# Mutating a minibinder against pectinesterase

The target was a pectinesterase from Mesangiospermae.

Target sequence: YAFNTNEFHPIAAAVGQGFILQDICIQNTAGPEKHQAVALRVGADMSLINRCRIDAYQDTLYAHSLRQFYRDCYVTGTVDFIFGNAAVVFQKCQLVPRKPGKNQKNMVTAQGRTDPNQATGTSIQFCDIIASPDLEPVKSEYKTYLGRPWKEYSRTVVMESYLGDLIDPAGWSEWSGDFALKTLYYGEYMNNGPGAGTGKRVKWPGYHIITNPAEAMPFTVAELIQGGSWLSSTGVTFVQGLVE

Starting minibinder: MSREVRVRFRVSPDGVSKEVIRKDIPATVTYDEDDETVTIRVRAGDSEVEVTMPRTPKPVHITLRD

Backbone model:
């Protein structure tokens, strides 16, 4: 995709391959009333974002395309704050919904897979999903969901992660009506925390409670992003597969 | 086995300094500034990074690998 499209104007953007960003805070300071405010857009293959803080409100992190790995990052936002159509894994990150604007809801993800043959998806593994300090005292006044389907074949898996009590019991939100509810793939595997219970989750054909490790394996670093071939030389810690 | 360009920028109220830490591949490193922000651009082959940031004492590290 073209680097200079005007769809979203990021604070930082990358295209090509081999992008590494470490130890920096990237912030879009536009308030929640300004709506779309991308802090970081990544469209570079084999990208590594390590020990970074990525702050905004709506649309904070645009994981646009290609293979990406986020480690030890702190990502804040409100509406759709991790979106795009990368093959992307987050490990040991804190994904932190903030207090949104009036009448807004928090959506951690809005994954953009458009075709069942695309090898893309968002994988959240060994992460914490927790309320920000400004949301914590008022978290019962705002709905927070793990994600919603930006595109027809949206694909997101949350696995081996801590889910705070801010997560709505339904877990996931529709985009519009029944759009994508039969074609998306949303999975939860071996999560923990007060928000991890699946008894009141949505009943969409595309929603999956994953209990068989073989069904979670495709969303690992090894299989989703083939990270063993390009992460090992970076010196950054990563887990290739599932744990326990 | 990876070759890279790695650059450190220090963006302060008094100015911008850049340091090329490693340059295994041809690359251009430029920046533009106005009163409020600095825009850093690193290009290597088909790869490109652009960062627009306010002036801050913390350094920015940008790496592109081939």
């Amino acid at each position: 995709y073209a680097f200079n499209t005007n769809e979203f104007h990021p604070i930082a953007a990358a295209v090509g391959q081999g992008f590494i960003l470490q130890d920096i805070c990237i912030q879009n300071t536009a308030g929640p009333e300004k709506h779309q405010a991308v802090a970081l857009r990544v469209g570079a293959d084999m990208s590594l974002i390590n020990r970074c803080r990525i702050d905004a409100y709506q649309d904070t992190l645009y994981a646009h395309s290609l293979r990406q790995f986020y480690r030890d990052c702190y990502v804040t936002g409100t509406v759709d704050f991790i979106f795009g159509n990368a093959a992307v894994v987050f490990q040991k990150c804190q994904l932190v919904p903030r207090k949104p604007g009036k009448n807004q809801k928090n959506m951690v993800t809005a994954q953009g897979r458009t075709d069942p043959n695309q090898a893309t998806g968002t994988s959240i593994q060994f992460c914490d999903i927790i309320a920000s300090p400004d949301l914590e005292p008022v978290k019962s006044e705002y709905k927070t969901y793990l994600g919603r389907p930006w595109k027809e074949y949206s694909r997101t898996v949350v696995m081996e992660s801590y889910l705070g009590d801010l997560i709505d019991p339904a877990g996931w939100s529709e985009w519009s009506g029944d759009f994508a509810l039969k074609t998306l793939y949303y999975g939860e595997y071996m999560n923990n925390g007060p928000g991890a219970g699946t008894g009141k989750r949505v009943k969409w054909p595309g929603y999956h409670i994953i209990t068989n490790p073989a069904e979670a394996m495709p969303f690992t670093v090894a299989e989703l992003i083939q990270g063993g071939s390009w992460l090992s030389s970076t010196g950054v810690t990563f887990v290739q597969g599932l744990v326990e | 086995m990876s070759r890279e360009v790695r650059v450190r920028f220090r963006v302060s109220p008094d100015g911008v300094s850049k340091e090329v830490i490693r340059k295994d591949i041809p690359a251009t490193v430029t920046y533009d500034e106005d009163d409020e922000t600095v825009t850093i651009r690193v290009r290597a082959g088909d790869s490109e990074v652009e960062v627009t940031m306010p002036r801050t004492p913390k350094p920015v590290h940008i790496t592109l690998r081939d």

All structures and binding outcomes described here were computed, not measured.

## The C-terminal end and its neighbors

Round 1 tried D66R, and with it in place the binder appeared to underperform the template (the best design so far, here the starting one). Binder Asp66, the terminal loop residue, had only grazed target Gln17. After the charge reversal the model could not place the binder reliably, which so light a contact did little to explain.

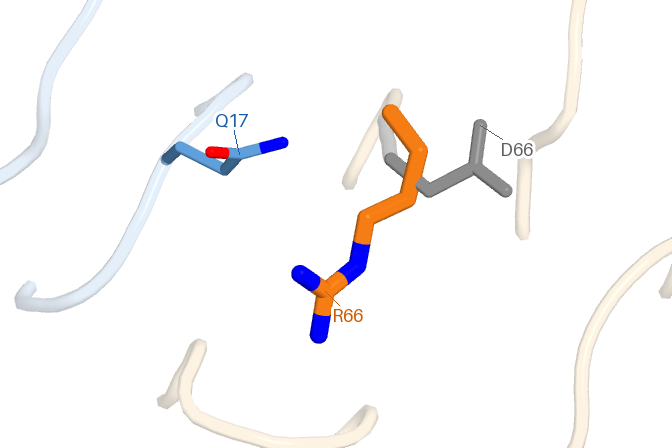
D66R near target Gln17, with the old side chain in gray, the new one in orange and the target's residues in blue. These views use one predicted model apiece and draw its polar contacts as dashes; the description keeps to bonds found in a majority of the models.

Round 2 combined V51F+I62L+R65N, which, per the model, probably lowered affinity sharply. Binder Val51 on strand 5 had rested against target Ala12, and Ile62 on strand 6 had brushed target Ile20 and Leu21. Binder Arg65 had paired backbones with target Gly18, lain against Gly18 and Ile20, and hydrogen-bonded to target Ser233. No dependable complex emerged, and no single mutation could be blamed.

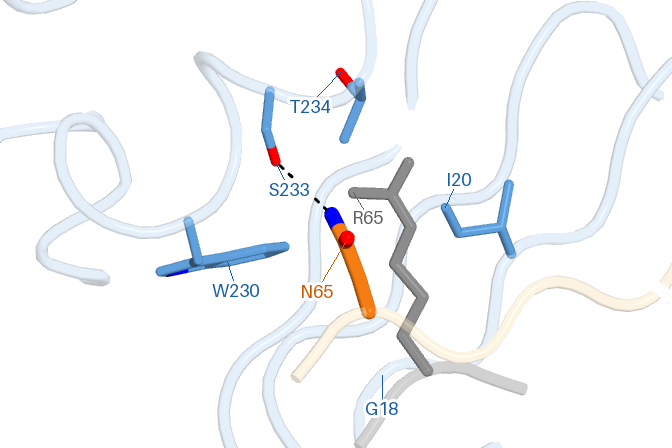
R65N with target Gly18, Ile20, Trp230, Ser233 and Thr234.

Round 3 tested R65Q alone, and the prediction amounted to a large setback, with no clear binding mode. Glutamine can form the same backbone bond as arginine, so the loss presumably came from the side chain. It is shorter and uncharged, and may have been unable to cover target Ile20 while also reaching Ser233.

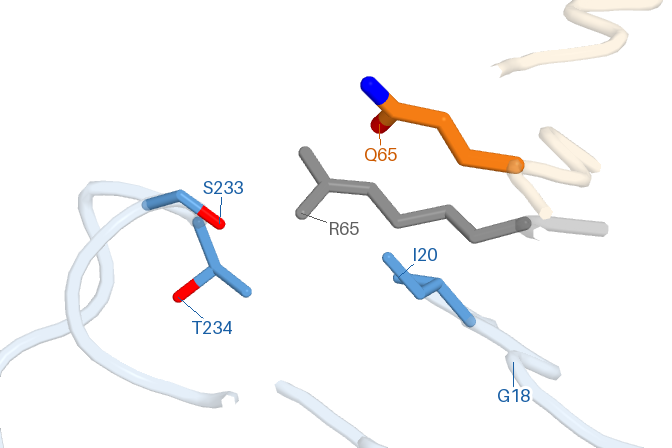
R65Q laid onto the template's pose, beside target Gly18, Ile20, Ser233 and Thr234.

## Strand 5 and the terminal loop

In round 4, the E48S+E50F variant was predicted to bind far more strongly than the template, and replaced it. Both strand 5 positions kept their backbone hydrogen bonds, 48 with target Val15 and 50 with target Ala13. The new Phe50 also lay across target Pro10, Ile11, Ala12 and Ala13. Elsewhere, binder Met53 settled against target Ile24, and binder His61 paired backbones with target Gln22. An aromatic ring plausibly suited the nonpolar stretch better than a carboxylate, although neither mutation was tested alone.

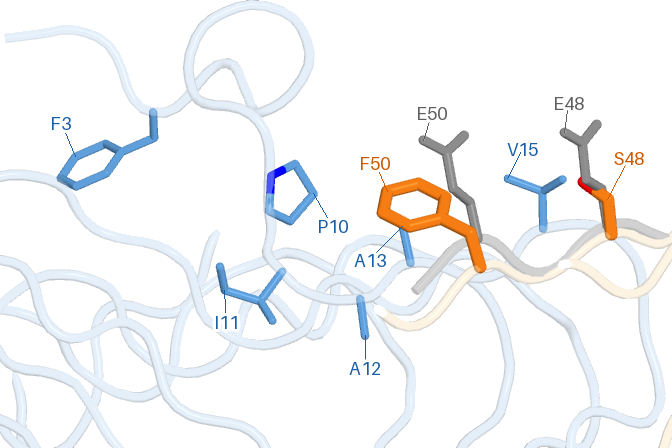
E48S+E50F with target Phe3, Pro10 to Ala13, and Val15.

Round 5 put D66R on the new template, and the variant performed far worse in the prediction. Binder Arg66 found no lasting partner, the newly gained contacts of Met53 and His61 disappeared, and Arg65 came off target Ile20. The mutation seemed to disturb the interface well beyond its own position.

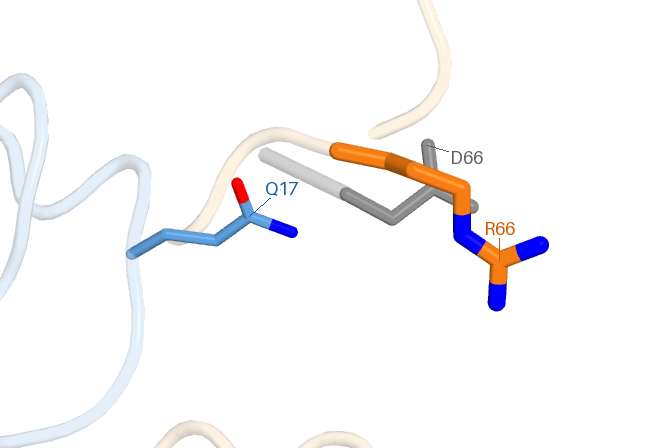
D66R beside target Gln17.

Round 6 was S48E+D66R, after which predicted affinity was greatly reduced. Binder Glu48 kept the backbone bond to target Val15, and Arg66 now leaned on target Gln17. However, binder Phe50 lost target Ile11, Met53 lost target Ile24, and His61 lost its bond to target Gln22. Since D66R alone had been so costly, this said little about position 48.

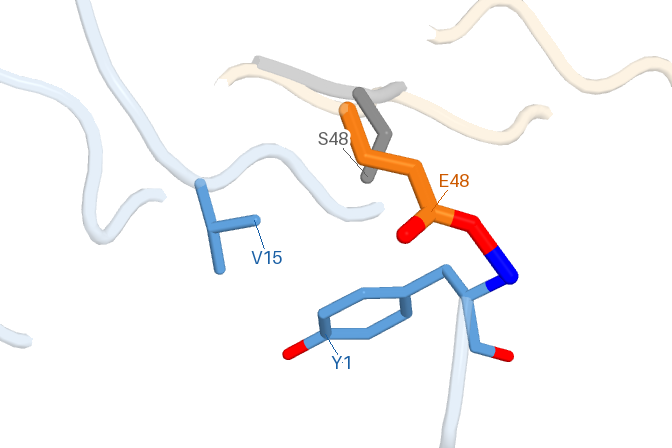
S48E with target Tyr1 and Val15.

## Along strands 5 and 6

With S47E+V51I in place in round 7, the binder appeared to fall far short of the template, and its modelled placement became uncertain. Binder Ser47 had hydrogen-bonded to the backbone of target Gln17, while Val51 had sat against target Ala12. Both replacements were larger, so crowding at either site was possible, as was loss of the serine's bond.

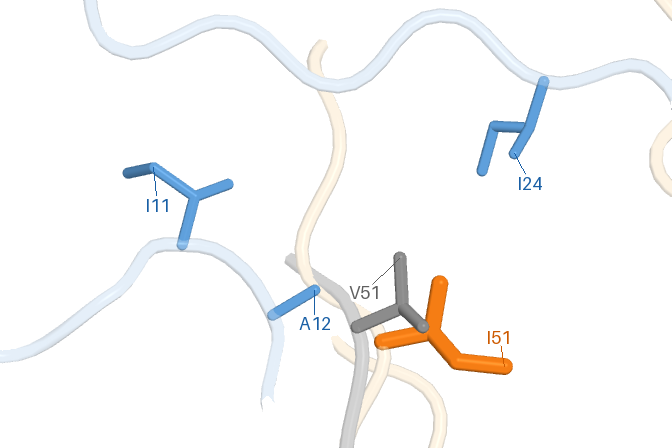
V51I superimposed on the template's pose, with target Ile11, Ala12 and Ile24.

Round 8 brought F50E+H61F+D66R, which the model suggested cut affinity heavily, leaving no trustworthy pose. It removed the binder's ring from target Pro10 to Ala13, replaced the histidine paired with target Gln22, and repeated the terminal arginine. Returning a charge to the nonpolar patch looked unhelpful, but D66R could have accounted for the result by itself.

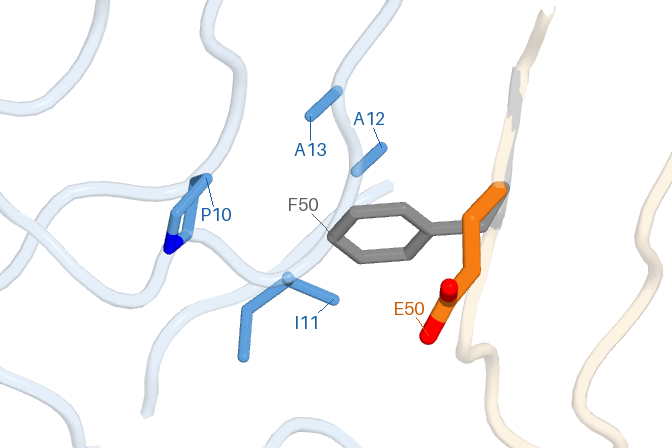
F50E with target Pro10, Ile11, Ala12 and Ala13.

Round 9 changed only S47V, and the computed verdict was a major setback, with the binder no longer convincingly docked. Valine has no hydroxyl to offer the backbone of target Gln17, and it adds a branch beside that target loop. Together with round 7, this suggested a need for a small hydrogen-bonding side chain at binder position 47.

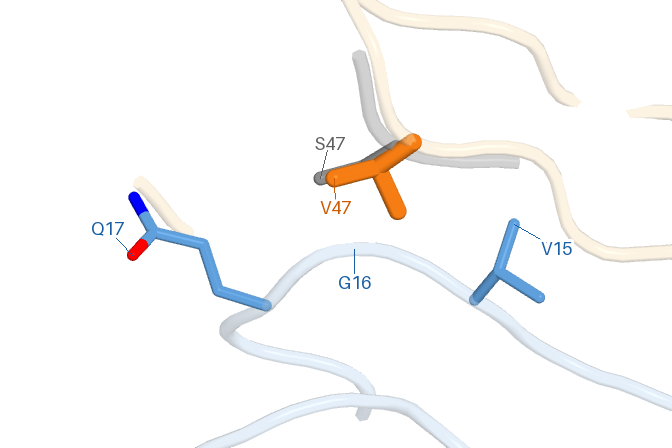
S47V laid onto the template's pose, next to target Val15, Gly16 and Gln17.

In round 10, the H61I variant was expected to bind more strongly than the template, and was carried forward. Binder Ile61 only skimmed target Ile20, Leu21 and Gln22. The backbone bond to target Gln22 was gone, and binder Phe50 no longer rested on target Pro10 and Ile11. The contacts did not explain the gain, though isoleucine's preference for β-strands may have helped.

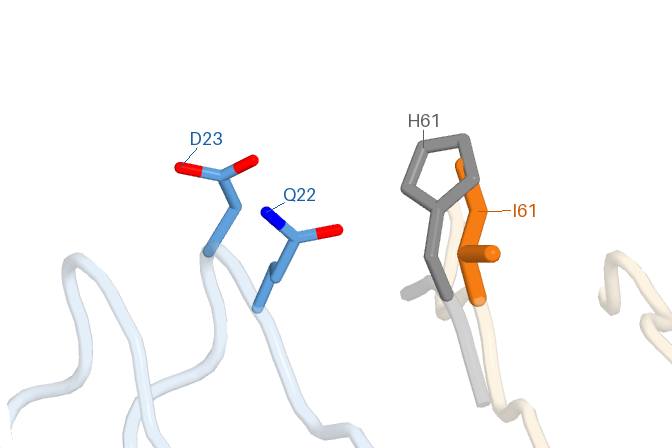
H61I with target Gln22 and Asp23.

Round 11 tried S48E+F50E+D66R, and this variant fared far worse than the template in the model, which gave it no reliable pose. Binder Ser48 had been paired with target Val15, and Phe50 had covered target Ala12 and Ala13. Undoing round 4 while adding an already unfavorable arginine left the individual costs inseparable.

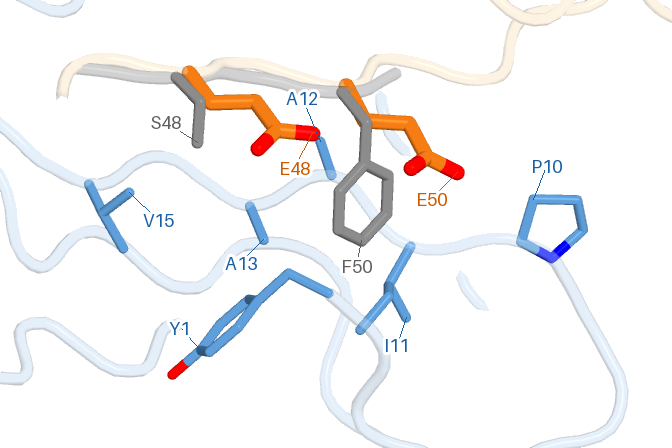
S48E+F50E with target Tyr1, Pro10 to Ala13, and Val15.

Round 12 introduced M53Q+P59S+I61F, after which predicted affinity improved, making this the template. Binder Met53 had by then lost steady contact, whereas Gln53 lay against target Ile24 and hydrogen-bonded to the backbone of Cys25. Binder Ser59, like the proline before it, had no stable partner, and Phe61 touched target Ile20 to Gln22 as lightly as isoleucine had. Binder Phe50 regained target Pro10 and Ile11. Glutamine offered the most visible explanation, with methylenes for packing and an amide for bonding, but its share was not isolated.

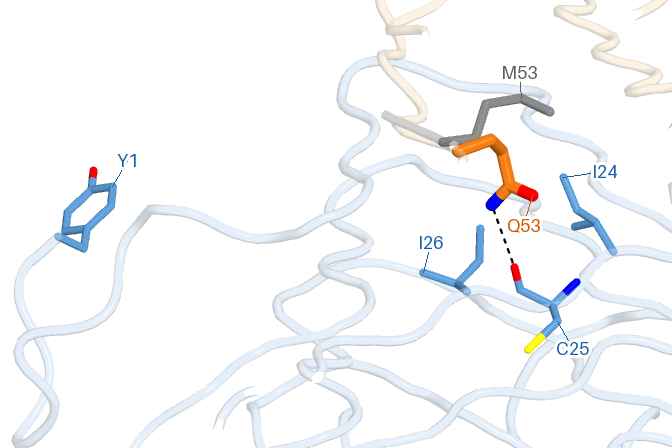
M53Q with target Tyr1, Ile24, Cys25 and Ile26.

## Around target Phe19, Ile20 and Ile24

With I62W+T63I in round 13, the binder appeared to trail the template badly, and the model settled on no clear complex. Binder Ile62 had only brushed target Ile20 and Leu21, while Thr63 had both paired backbones with target Ile20 and nestled against it. Tryptophan may have been too bulky, or the threonine's hydroxyl may have mattered.

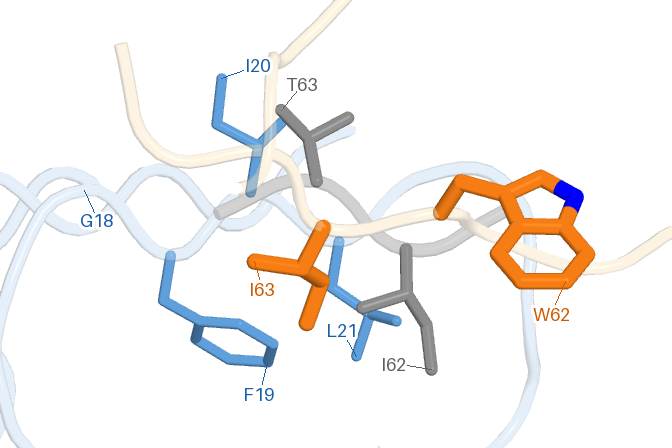
I62W+T63I overlaid on the template's pose, with target Gly18, Phe19, Ile20 and Leu21.

Round 14 made S48F+V60W+T63E, which by the model's estimate probably weakened binding severely and left the pose unresolved. Binder Ser48 had been bonded to target Val15, Val60 had met target Ile24, and Thr63 had met target Ile20. Large rings in place of small side chains could have crowded the strands, and a charge beside target Ile20 could have added to the cost.

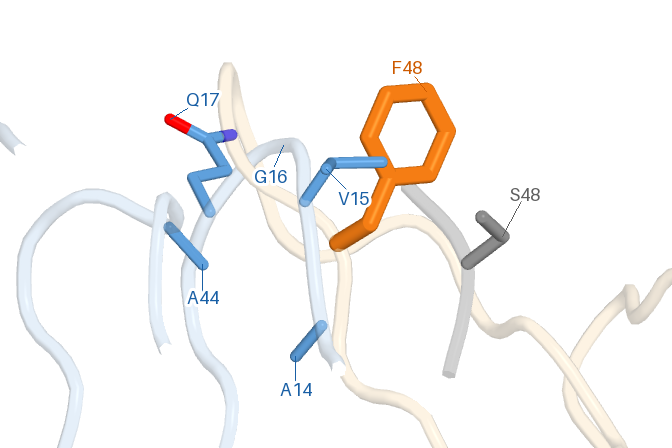
S48F laid onto the template's pose, with target Ala14 to Gln17 and Ala44.

Round 15 paired V49W+Q53E, and the predicted result was a large step back, without a credible docked structure. Binder Val49 had fitted against target Ala14 and Phe19, where tryptophan may have lacked room. At binder position 53, glutamate kept glutamine's shape but lost the amide donor that may have bonded to target Cys25. Either could have been responsible.

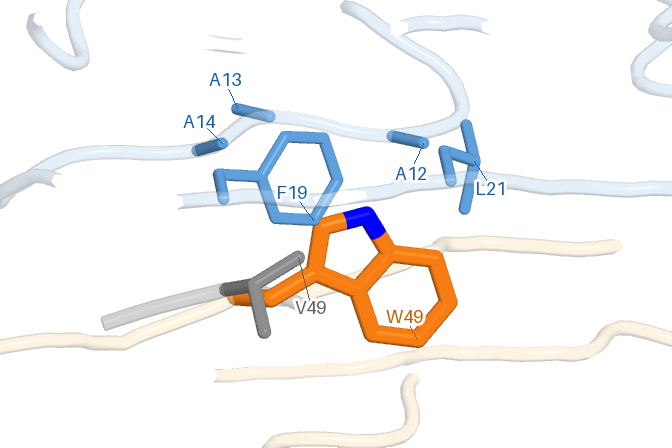
V49W with target Ala12, Ala13, Ala14, Phe19 and Leu21.

## The whole interface

The best design came from round 12 and was predicted to bind far better than the start, from which it differed by E48S+E50F+M53Q+P59S+H61F.

Final sequence: MSREVRVRFRVSPDGVSKEVIRKDIPATVTYDEDDETVTIRVRAGDSSVFVTQPRTPKSVFITLRD

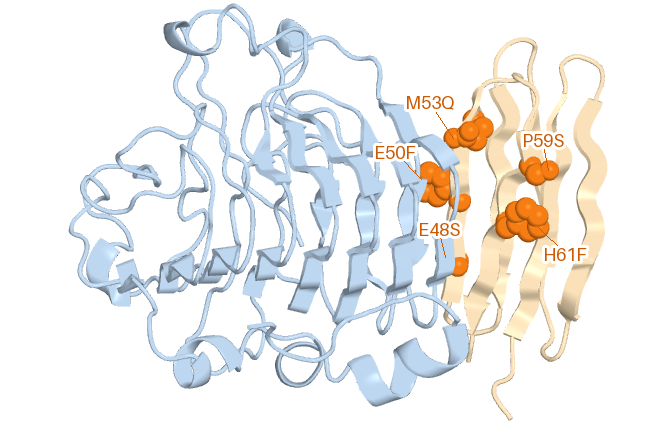
The final complex, with the target in pale blue, the binder in pale orange and the side chains that differ from the start as orange spheres.

The predictions favored a binder that paired its strands with the target's backbone. Binder Ser48, Phe50 and Thr52 bonded this way to target Val15, Ala13 and Ile11, and binder Thr63 and Arg65 to target Ile20 and Gly18.

On that framework, the preferred binder had an aromatic ring at 50 over target Pro10 to Ala13, compact valines at 49, 51 and 60, and Leu64 against target Phe19. Polar side chains secured the ends: a small serine at 47 for the backbone of target Gln17, glutamine at 53 for that of target Cys25, and a long arginine at 65 for target Ser233. Binder position 61 accepted hydrophobic residues despite little contact.

The clearest things to avoid, each predicted to hurt on its own, were S47V, R65Q and D66R. Glutamate at binder positions 47, 48, 50, 53 or 63, and large aromatics at 48, 49, 51, 60 or 62, also appeared in disfavored designs, but only alongside other changes, so those warnings remained tentative.